The binder covers a patch of β-strands near the C-terminal end of a YncE family protein from Streptomyces. The patch offers aromatic and aliphatic side chains, along with backbone groups available for hydrogen bonding. The binder is a nanobody of 122 residues, and numbering runs sequentially along each chain rather than by an antibody scheme.

Target sequence: MTPDGRRLYVTDQLGTVSVVDTATGKVTGGPIPVGWHPKDVAVSPDGRRAYVTGEGSDSLSVIDTSTNKVTDTIYVHQPTRIALTPDGRHAWITQFWGGLVWVIDF

Starting nanobody: QVQLVESGGGSAQPGGSLRLSCAVSGSDFIVDYAGWFRQAPGKQRELVARIIRYDDSINYADSVKGRFTISRDNGWNTVYLQSNSLKPEDSAVYYCNVFALIIGLPEIRNYWGQGTQVTVSS

Modelled complex:
């Protein structure tokens, strides 16, 4: 969900993200192509970026929230959950297998 | 800690070549994958090439396919970008980006170099 509470980025199992207006409950954006089997979405504290973990494609997709387009795809092995630091400069990402955590400096 | 130092940038004529190098140094580490990114003034940073340790699979941006070649040494202590048939549109600061595990730590982190300027005359 964006910081202003107005938009929700929602994953589906077929590798897209939809944007939902929280006031109306209607889809207002997407489908945005991302990696396969997306597992989690995090929105940056400033609301300018959304990050989508694609477990099935070993990817982290970076979405520009002003255009709803993927602007970068970062390799992360079997990513599941993602959390951003409060300043939005780092992401901590869990891996499906094993005890490793990926830490990304944007 | 892992540190990256890019070299090999500079000026080239259209159609020329440059070989960029990224030296990876630090404590006992294992590189998981490495890549080159570039950023021209007023543009977003974009992927140029990426190579993955697991299977040596390589991805290139469409704009550089057939002209640029990413490679690495056997120990992953140096990552290269052979940049051939250079165009003015290739002018940018080129950054090395490496994901590495430091042995004994439960984290994989990415590291960025400071960048090396490539300028192709028009």
């Amino acid at each position: 969900m964006t910081p202003d509470g107005r938009r929700l980025y929602v994953t589906d199992q077929l590798g897209t993200v939809s944007v939902v207006d929280t006031a109306t409950g209607k889809v207002t954006g997407g489908p945005i192509p991302v990696g396969w089997h997306p597992k989690d979405v995090a929105v940056s504290p400033d609301g300018r970026r959304a990050y989508v973990t694609g477990e099935g494609s070993d990817s982290l997709s970076v979405i520009d929230t002003s255009t709803n387009k993927v602007t970068d795809t970062i390799y992360v092995h079997q990513p599941t959950r993602i959390a951003l630091t409060p300043d939005g400069r780092h992401a901590w990402i869990t891996q499906f297998w094993g005890g490793l955590v990926w830490v990304i400096d944007f | 800690q892992v540190q990256l130092v890019e070299s090999g940038g500079g000026s080239a004529q259209p159609g020329g070549s440059l070989r960029l190098s990224c030296a990876v140094s630090g404590s006992d580490f294992i590189v998981d994958y490495a890549g080159w990114f570039r950023q021209a003034p007023g543009k977003q940073r974009e992927l140029v090439a990426r190579i993955i340790r697991y299977d040596d699979s390589i991805n290139y941006a469409d704009s550089v396919k057939g002209r640029f070649t990413i490679s690495r040494d056997n120990g992953w202590n140096t990552v290269y970008l052979q940049s051939n048939s250079l165009k003015p549109e290739d002018s940018a600061v080129y950054y090395c980006n490496v994901f590495a595990l430091i042995i004994g730590l439960p984290e994989i982190r990415n590291y960025w170099g400071q960048g090396t300027q490539v300028t192709v005359s028009s």

All structures and binding changes described here are computed predictions, and none has been confirmed by measurement.

In the starting model, the nanobody's CDR3 runs alongside a target strand, with P106, I108 and N110 making backbone hydrogen bonds to the target's V101 and V103. Side chains from CDR1 and CDR2 meet the target's T73, Y75 and W102. Each variant is built on the baseline, the best design so far, and compared with it.

## Variant 1: D32F

Model output for D32F indicates impaired binding to the target. In the baseline, D32 of CDR1 rests against the target's W102. A phenyl ring might seem a natural partner for tryptophan, but the variant cannot be placed on the target with confidence, so its contacts are unknown. This position may suit a polar side chain better than a bulky aromatic one. D32 stays.

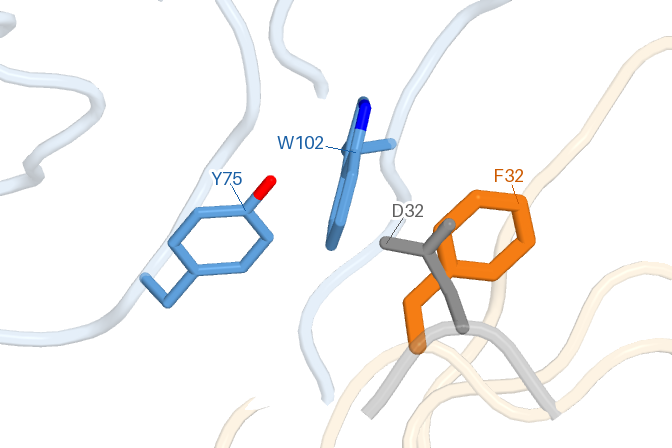
D32F near the target's Y75 and W102, with the old side chain in gray, the new one in orange and target residues in blue. Here and below, any dashes link polar atoms that lie close in one sampled model; a bond that most other predictions lack is treated as absent in the text.

## Variant 2: R109Y

If R109Y is made, binding to the target is likely to be poorer. R109 of CDR3 lies against the target's V103, and the tyrosine variant has no reliable binding geometry. Either side chain could in principle cover a valine, so the contacts do not explain the loss. The starting design remains the baseline.

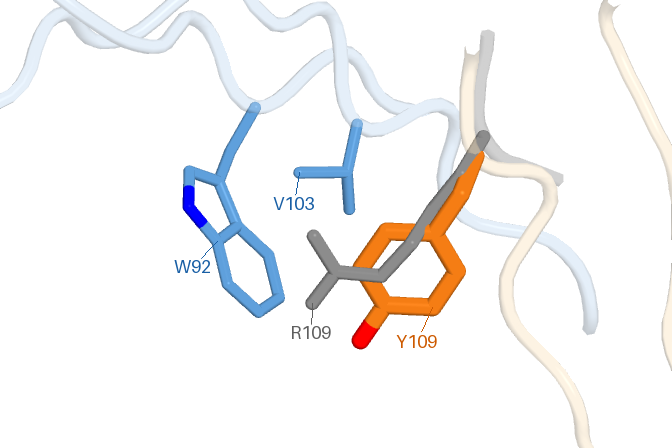
R109Y with the target's W92 and V103.

## Variant 3: P106R+N110R

The P106R+N110R variant's predicted affinity for the target increases. Both positions are in CDR3. R106 keeps proline's backbone hydrogen bond with the target's V101, adds a hydrogen bond to the backbone of G98 and leans against L100. Arginine suits such a spot because its long stem can cover a nonpolar residue while its tip donates hydrogen bonds.

R110 keeps the hydrogen bond to the backbone of the target's D105 and now reaches I74, but gives up asparagine's backbone pairing with V103 and its packing against I104 and D105. Elsewhere, the binder's Y33 loses its hydrogen bond to Y75 and its contact with W102, and the binder's I108 leaves L100. The gains apparently outweigh these losses, though neither substitution can be credited alone. The pair becomes the new baseline.

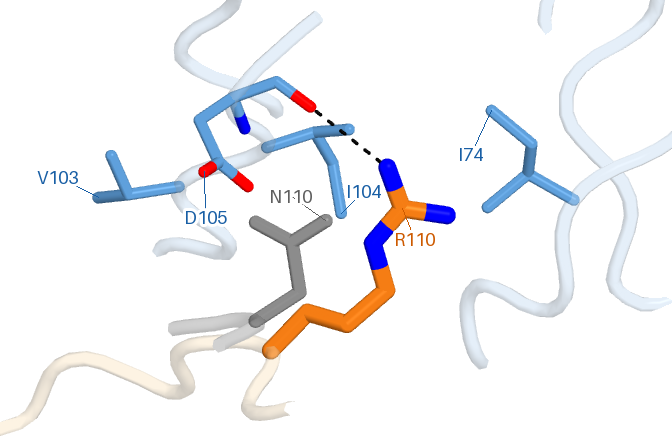
N110R with the target's I74, V103, I104 and D105.

## Variant 4: E107G

Against the baseline, E107G is predicted to lose heavily on affinity. E107 of CDR3 lies across the target's W92 and V103, and with glycine the model finds no dependable arrangement. Glycine removes the side chain and loosens the backbone in the stretch that pairs with the target strand, and either effect could be responsible. E107 is kept.

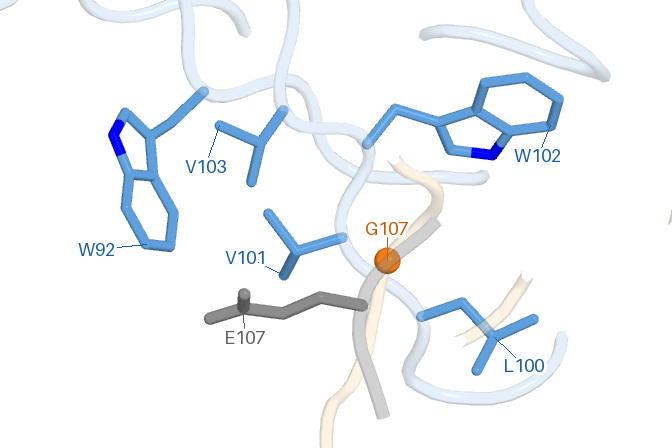
E107G, laid onto the earlier design's pose, with the target's W92 and L100 to V103.

## Variant 5: I52S

The model's output for I52S points to impaired binding. I52 of CDR2 presses against the target's Y75. Serine trades this for a hydrogen bond to the same residue, while the binder's I108 regains contact with L100. A hydrogen bond must compete with water, and this one probably repays less than the lost nonpolar cover on the ring. The baseline is unchanged.

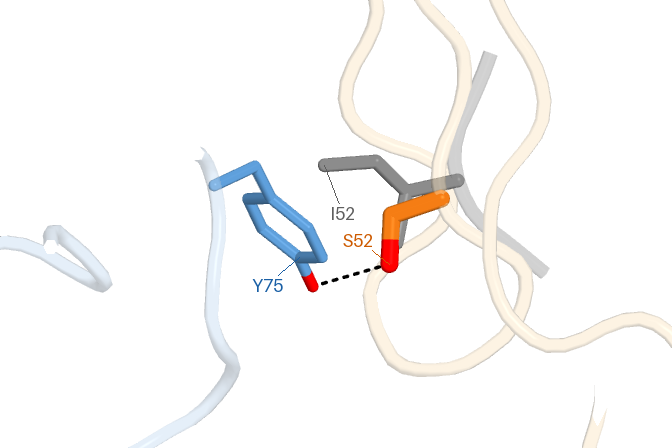
I52S beside the target's Y75.

## Variant 6: I52V

With I52V, binding is likely to be comparable. Valine is one carbon shorter than isoleucine but still sits against the target's Y75. Together with the serine result, this suggests that nonpolar contact matters more here than exact length. With no gain, I52 stays.

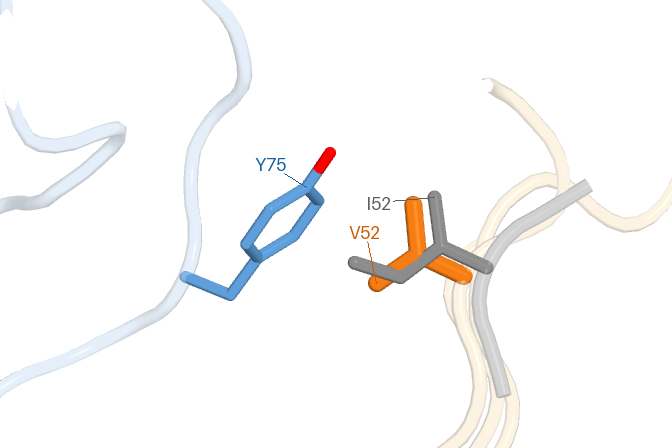
I52V beside the target's Y75.

## Variant 7: Y33D

The Y33D variant's computed affinity decreases sharply. Y33 of CDR1 packs against the target's Y75, and the aspartate variant yields no trustworthy complex. Replacing a broad ring with a short, charged group plausibly strips away that packing and puts a carboxylate where it is poorly accommodated. Y33 is retained.

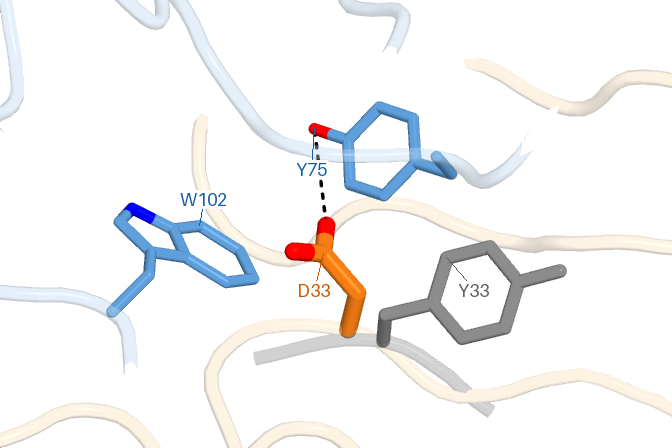
Y33D with the target's Y75 and W102.

## Variant 8: I52W+R109I

Compared with the baseline, I52W+R109I loses by a wide margin on predicted affinity. The original side chains touch the target's Y75 and V103, respectively, and the variant's position on the target is uncertain. Tryptophan may crowd a site that accepts valine and isoleucine, or β-branched isoleucine may fit poorly at 109. The two effects cannot be separated, and neither substitution is kept.

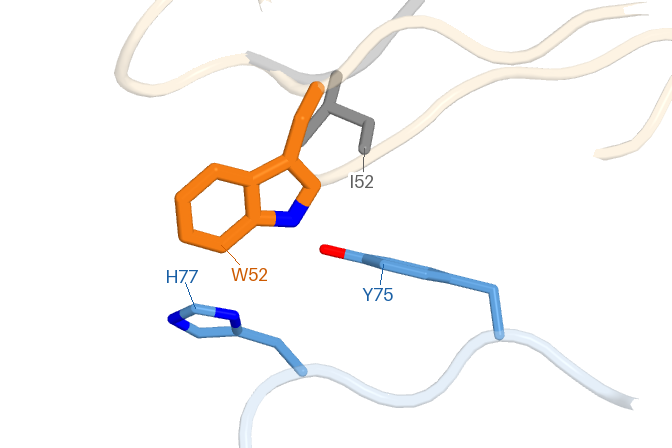
I52W with the target's Y75 and H77.

## Variant 9: R50G

Model output for R50G shows severely impaired binding. R50 of CDR2 only grazes the target's Y75 in this baseline, yet the glycine variant cannot be docked convincingly. So slight a contact does not explain so large a loss. The arginine may instead support the nanobody's own binding surface, and it stays.

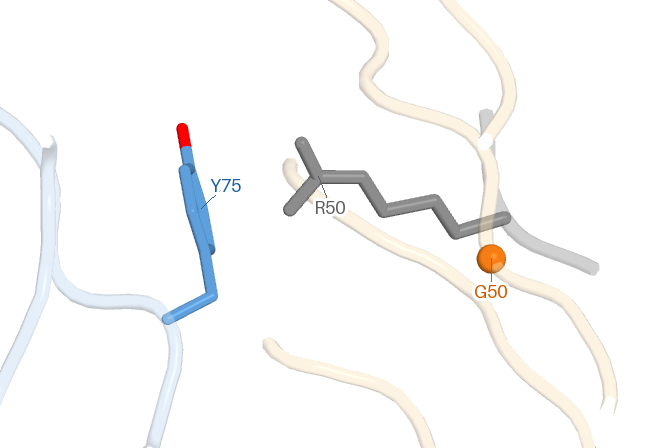
R50G near the target's Y75.

## Variant 10: R109Y

If R109Y is made on the present baseline, binding is likely to be better. Tyrosine lies against the target's V103, as arginine did, and its flat ring may cover the valine more effectively. The same substitution was unfavorable in the starting design, which lacked P106R+N110R. The contact with V103 does not explain the reversal, but the neighboring CDR3 residues seem to determine what position 109 can use. R109Y joins the baseline.

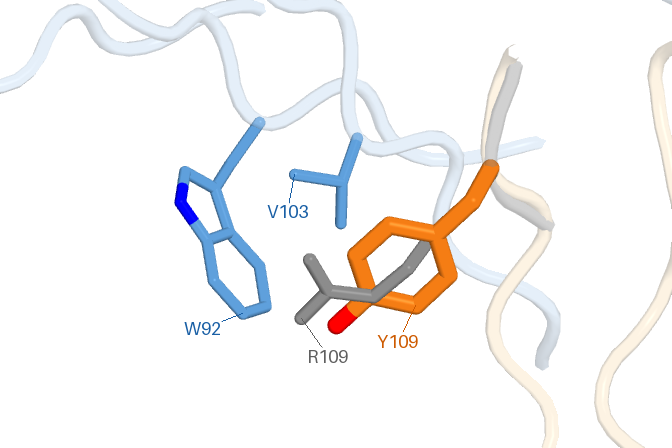
R109Y with the target's W92 and V103.

## Variant 11: I108M

The I108M variant's predicted affinity falls steeply. In the current baseline, I108 of CDR3 nestles against the target's L100 and W102 while its backbone hydrogen-bonds with V101 and V103. The methionine variant has no well-defined bound position. Methionine is similarly hydrophobic but unbranched and more flexible, so this site probably depends on isoleucine's particular shape. I108 is kept.

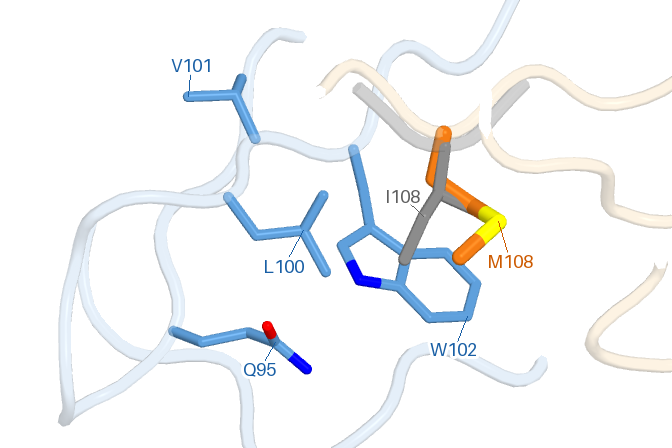
I108M with the target's Q95, L100, V101 and W102.

## Variant 12: I108V+R110N

Against the baseline, I108V+R110N is expected to lose badly on affinity. R110 now forms a salt bridge with the target's D105 as well as a hydrogen bond to its backbone. Returning to neutral asparagine rules out that charge pair, while valine shortens the side chain at 108 that meets L100 and W102. No credible complex emerges, and either substitution could be the cause. Both are discarded.

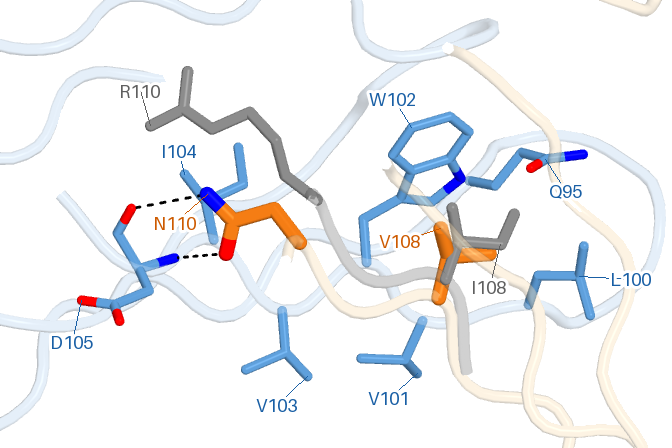
I108V+R110N with the target's Q95 and L100 to D105.

## Variant 13: R106F+R110W

The output for R106F+R110W predicts greatly impaired binding. The baseline's R106 engages the target's G98, L100 and V101, and R110 holds D105. With the two aromatics, the model cannot settle on a placement. Phenylalanine has no side-chain hydrogen-bond donor and tryptophan has no charge, so lost polar contacts or added bulk at either position could account for this. Both arginines stay.

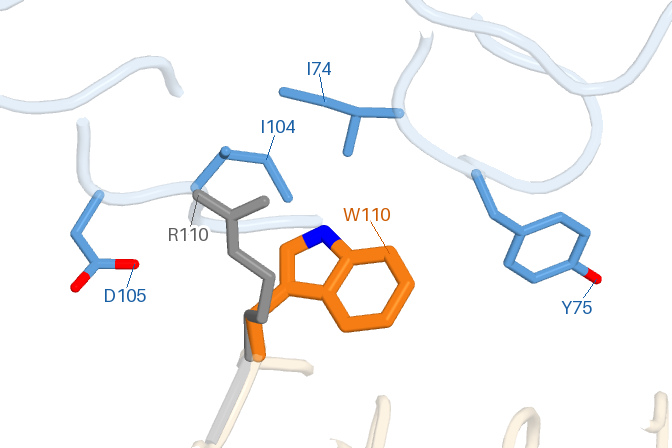
R110W, laid onto the earlier design's pose, with the target's I74, Y75, I104 and D105.

## Variant 14: Y54R

If Y54R is made, binding is likely to be about the same. Y54 of CDR2 just brushes the target's H77. Arginine makes fuller contact with it, and the binder's D32 picks up a contact with W102. These additions bring no predicted benefit, which suggests a tolerant position at the edge of the interface. Y54 remains.

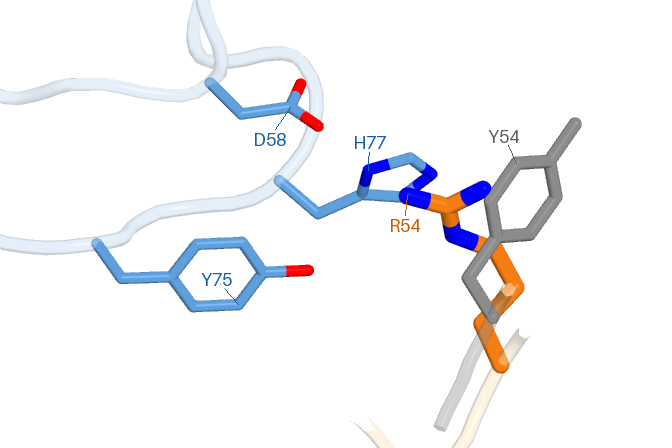
Y54R with the target's D58, Y75 and H77.

## Variant 15: E107K

The E107K variant's modelled affinity decreases. Glutamate rests on the target's W92 in this baseline, and lysine touches both W92 and V103. However, the binder's neighboring R106 loses its hydrogen bonds to the backbones of G98 and V101. The charge reversal may unsettle this part of the loop, costing more than the extra packing returns. E107 stays.

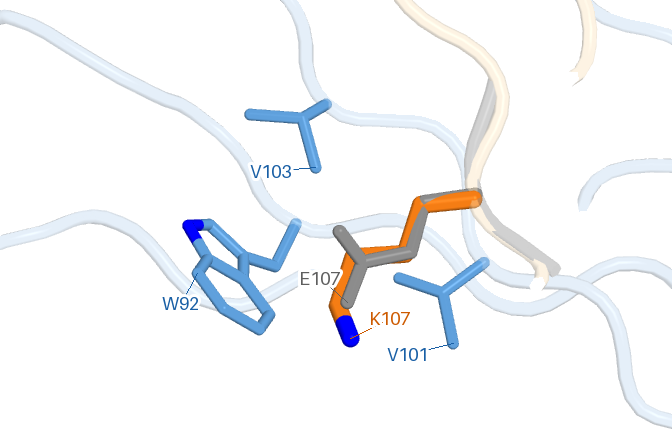
E107K with the target's W92, V101 and V103.

## Variant 16: R106H+R110M

Set against the baseline, R106H+R110M loses heavily on predicted affinity. The arginines' contacts with the target's G98, L100, V101 and D105 give way to an unresolved binding mode. Histidine has a shorter reach, and methionine is long but cannot form a salt bridge. Even without very bulky replacements, losing both arginines appears costly, though their shares are unknown. The baseline stands.

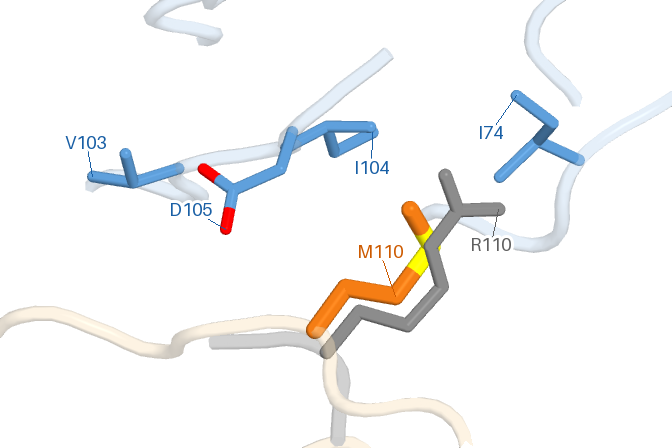
R110M with the target's I74, V103, I104 and D105.

## Variant 17: D32E

Model output for D32E indicates improved binding. Neither aspartate nor glutamate at this CDR1 position makes a lasting contact with the target, so the contacts offer no explanation. The extra methylene keeps the charge and might act indirectly through the shape of the loop. D32E is carried into the baseline.

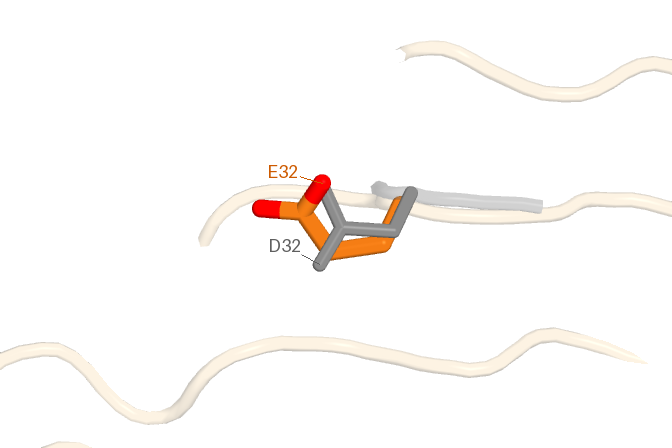
D32E, with no target residue close enough to be drawn.

## Variant 18: R110Y

If R110Y is made, binding is likely to be much poorer. R110 has a salt bridge and a hydrogen bond with the target's D105, and the tyrosine variant cannot be positioned reliably. Unlike the paired substitutions, this one isolates position 110. It supports the inference that the positive charge facing D105 matters, although the ring's shape may also be unsuitable. R110 is kept.

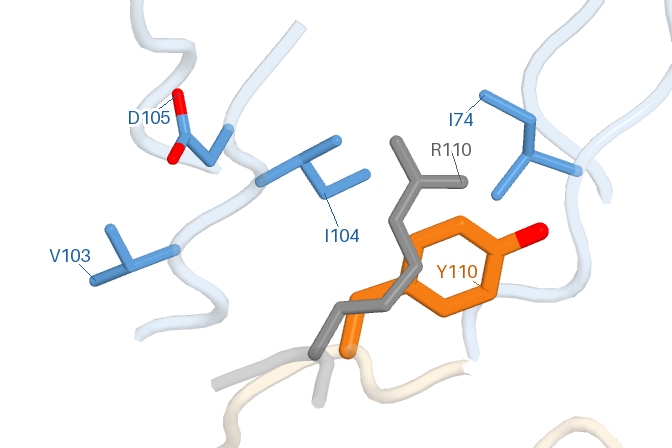
R110Y with the target's I74, V103, I104 and D105.

## The resulting design

The best design overall carries D32E+P106R+R109Y+N110R. It is predicted to bind far better than the starting nanobody, and its modelled interface is moderately confident.

Final sequence: QVQLVESGGGSAQPGGSLRLSCAVSGSDFIVEYAGWFRQAPGKQRELVARIIRYDDSINYADSVKGRFTISRDNGWNTVYLQSNSLKPEDSAVYYCNVFALIIGLREIYRYWGQGTQVTVSS

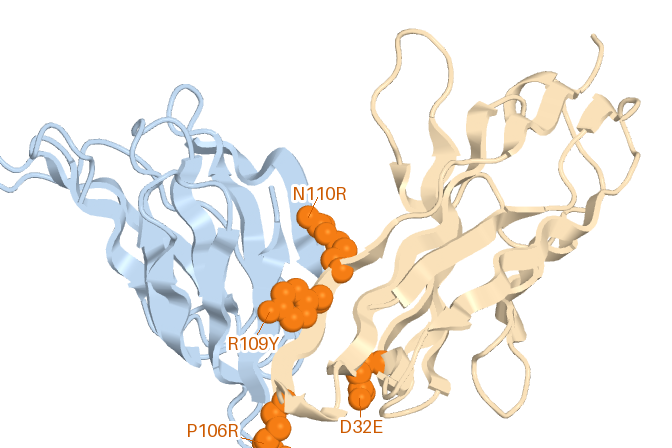
The whole final complex, with the target in pale blue, the binder in pale orange and the side chains that differ from the start as orange spheres.

## What this target wants from a binder

The predictions favor a CDR3 that pairs its backbone with the target's V101 and V103. Isoleucine at binder position 108 covers L100 and W102, with F99 alongside against W102 and I104. Arginines flank this stretch, R106 reaching G98 and L100 and R110 pairing with D105, though only R110 was tested alone. Glutamate is preferred at 107 against W92. Tyrosine at 109 is favored over V103, but only with the two arginines in place.

Around the target's Y75, the predictions favor tyrosine at binder position 33, isoleucine or valine at 52, and keeping R50 despite its slight contact. Position 54 accepts tyrosine or arginine beside H77, and position 32 does best with glutamate for reasons the contacts do not reveal.

The predictions disfavor glycine at 50 or 107, lysine at 107, phenylalanine at 32, methionine at 108 and small polar replacements for the side chains that cover Y75. They also weigh against giving up arginine at 110, since every variant that does so is predicted to bind far more weakly.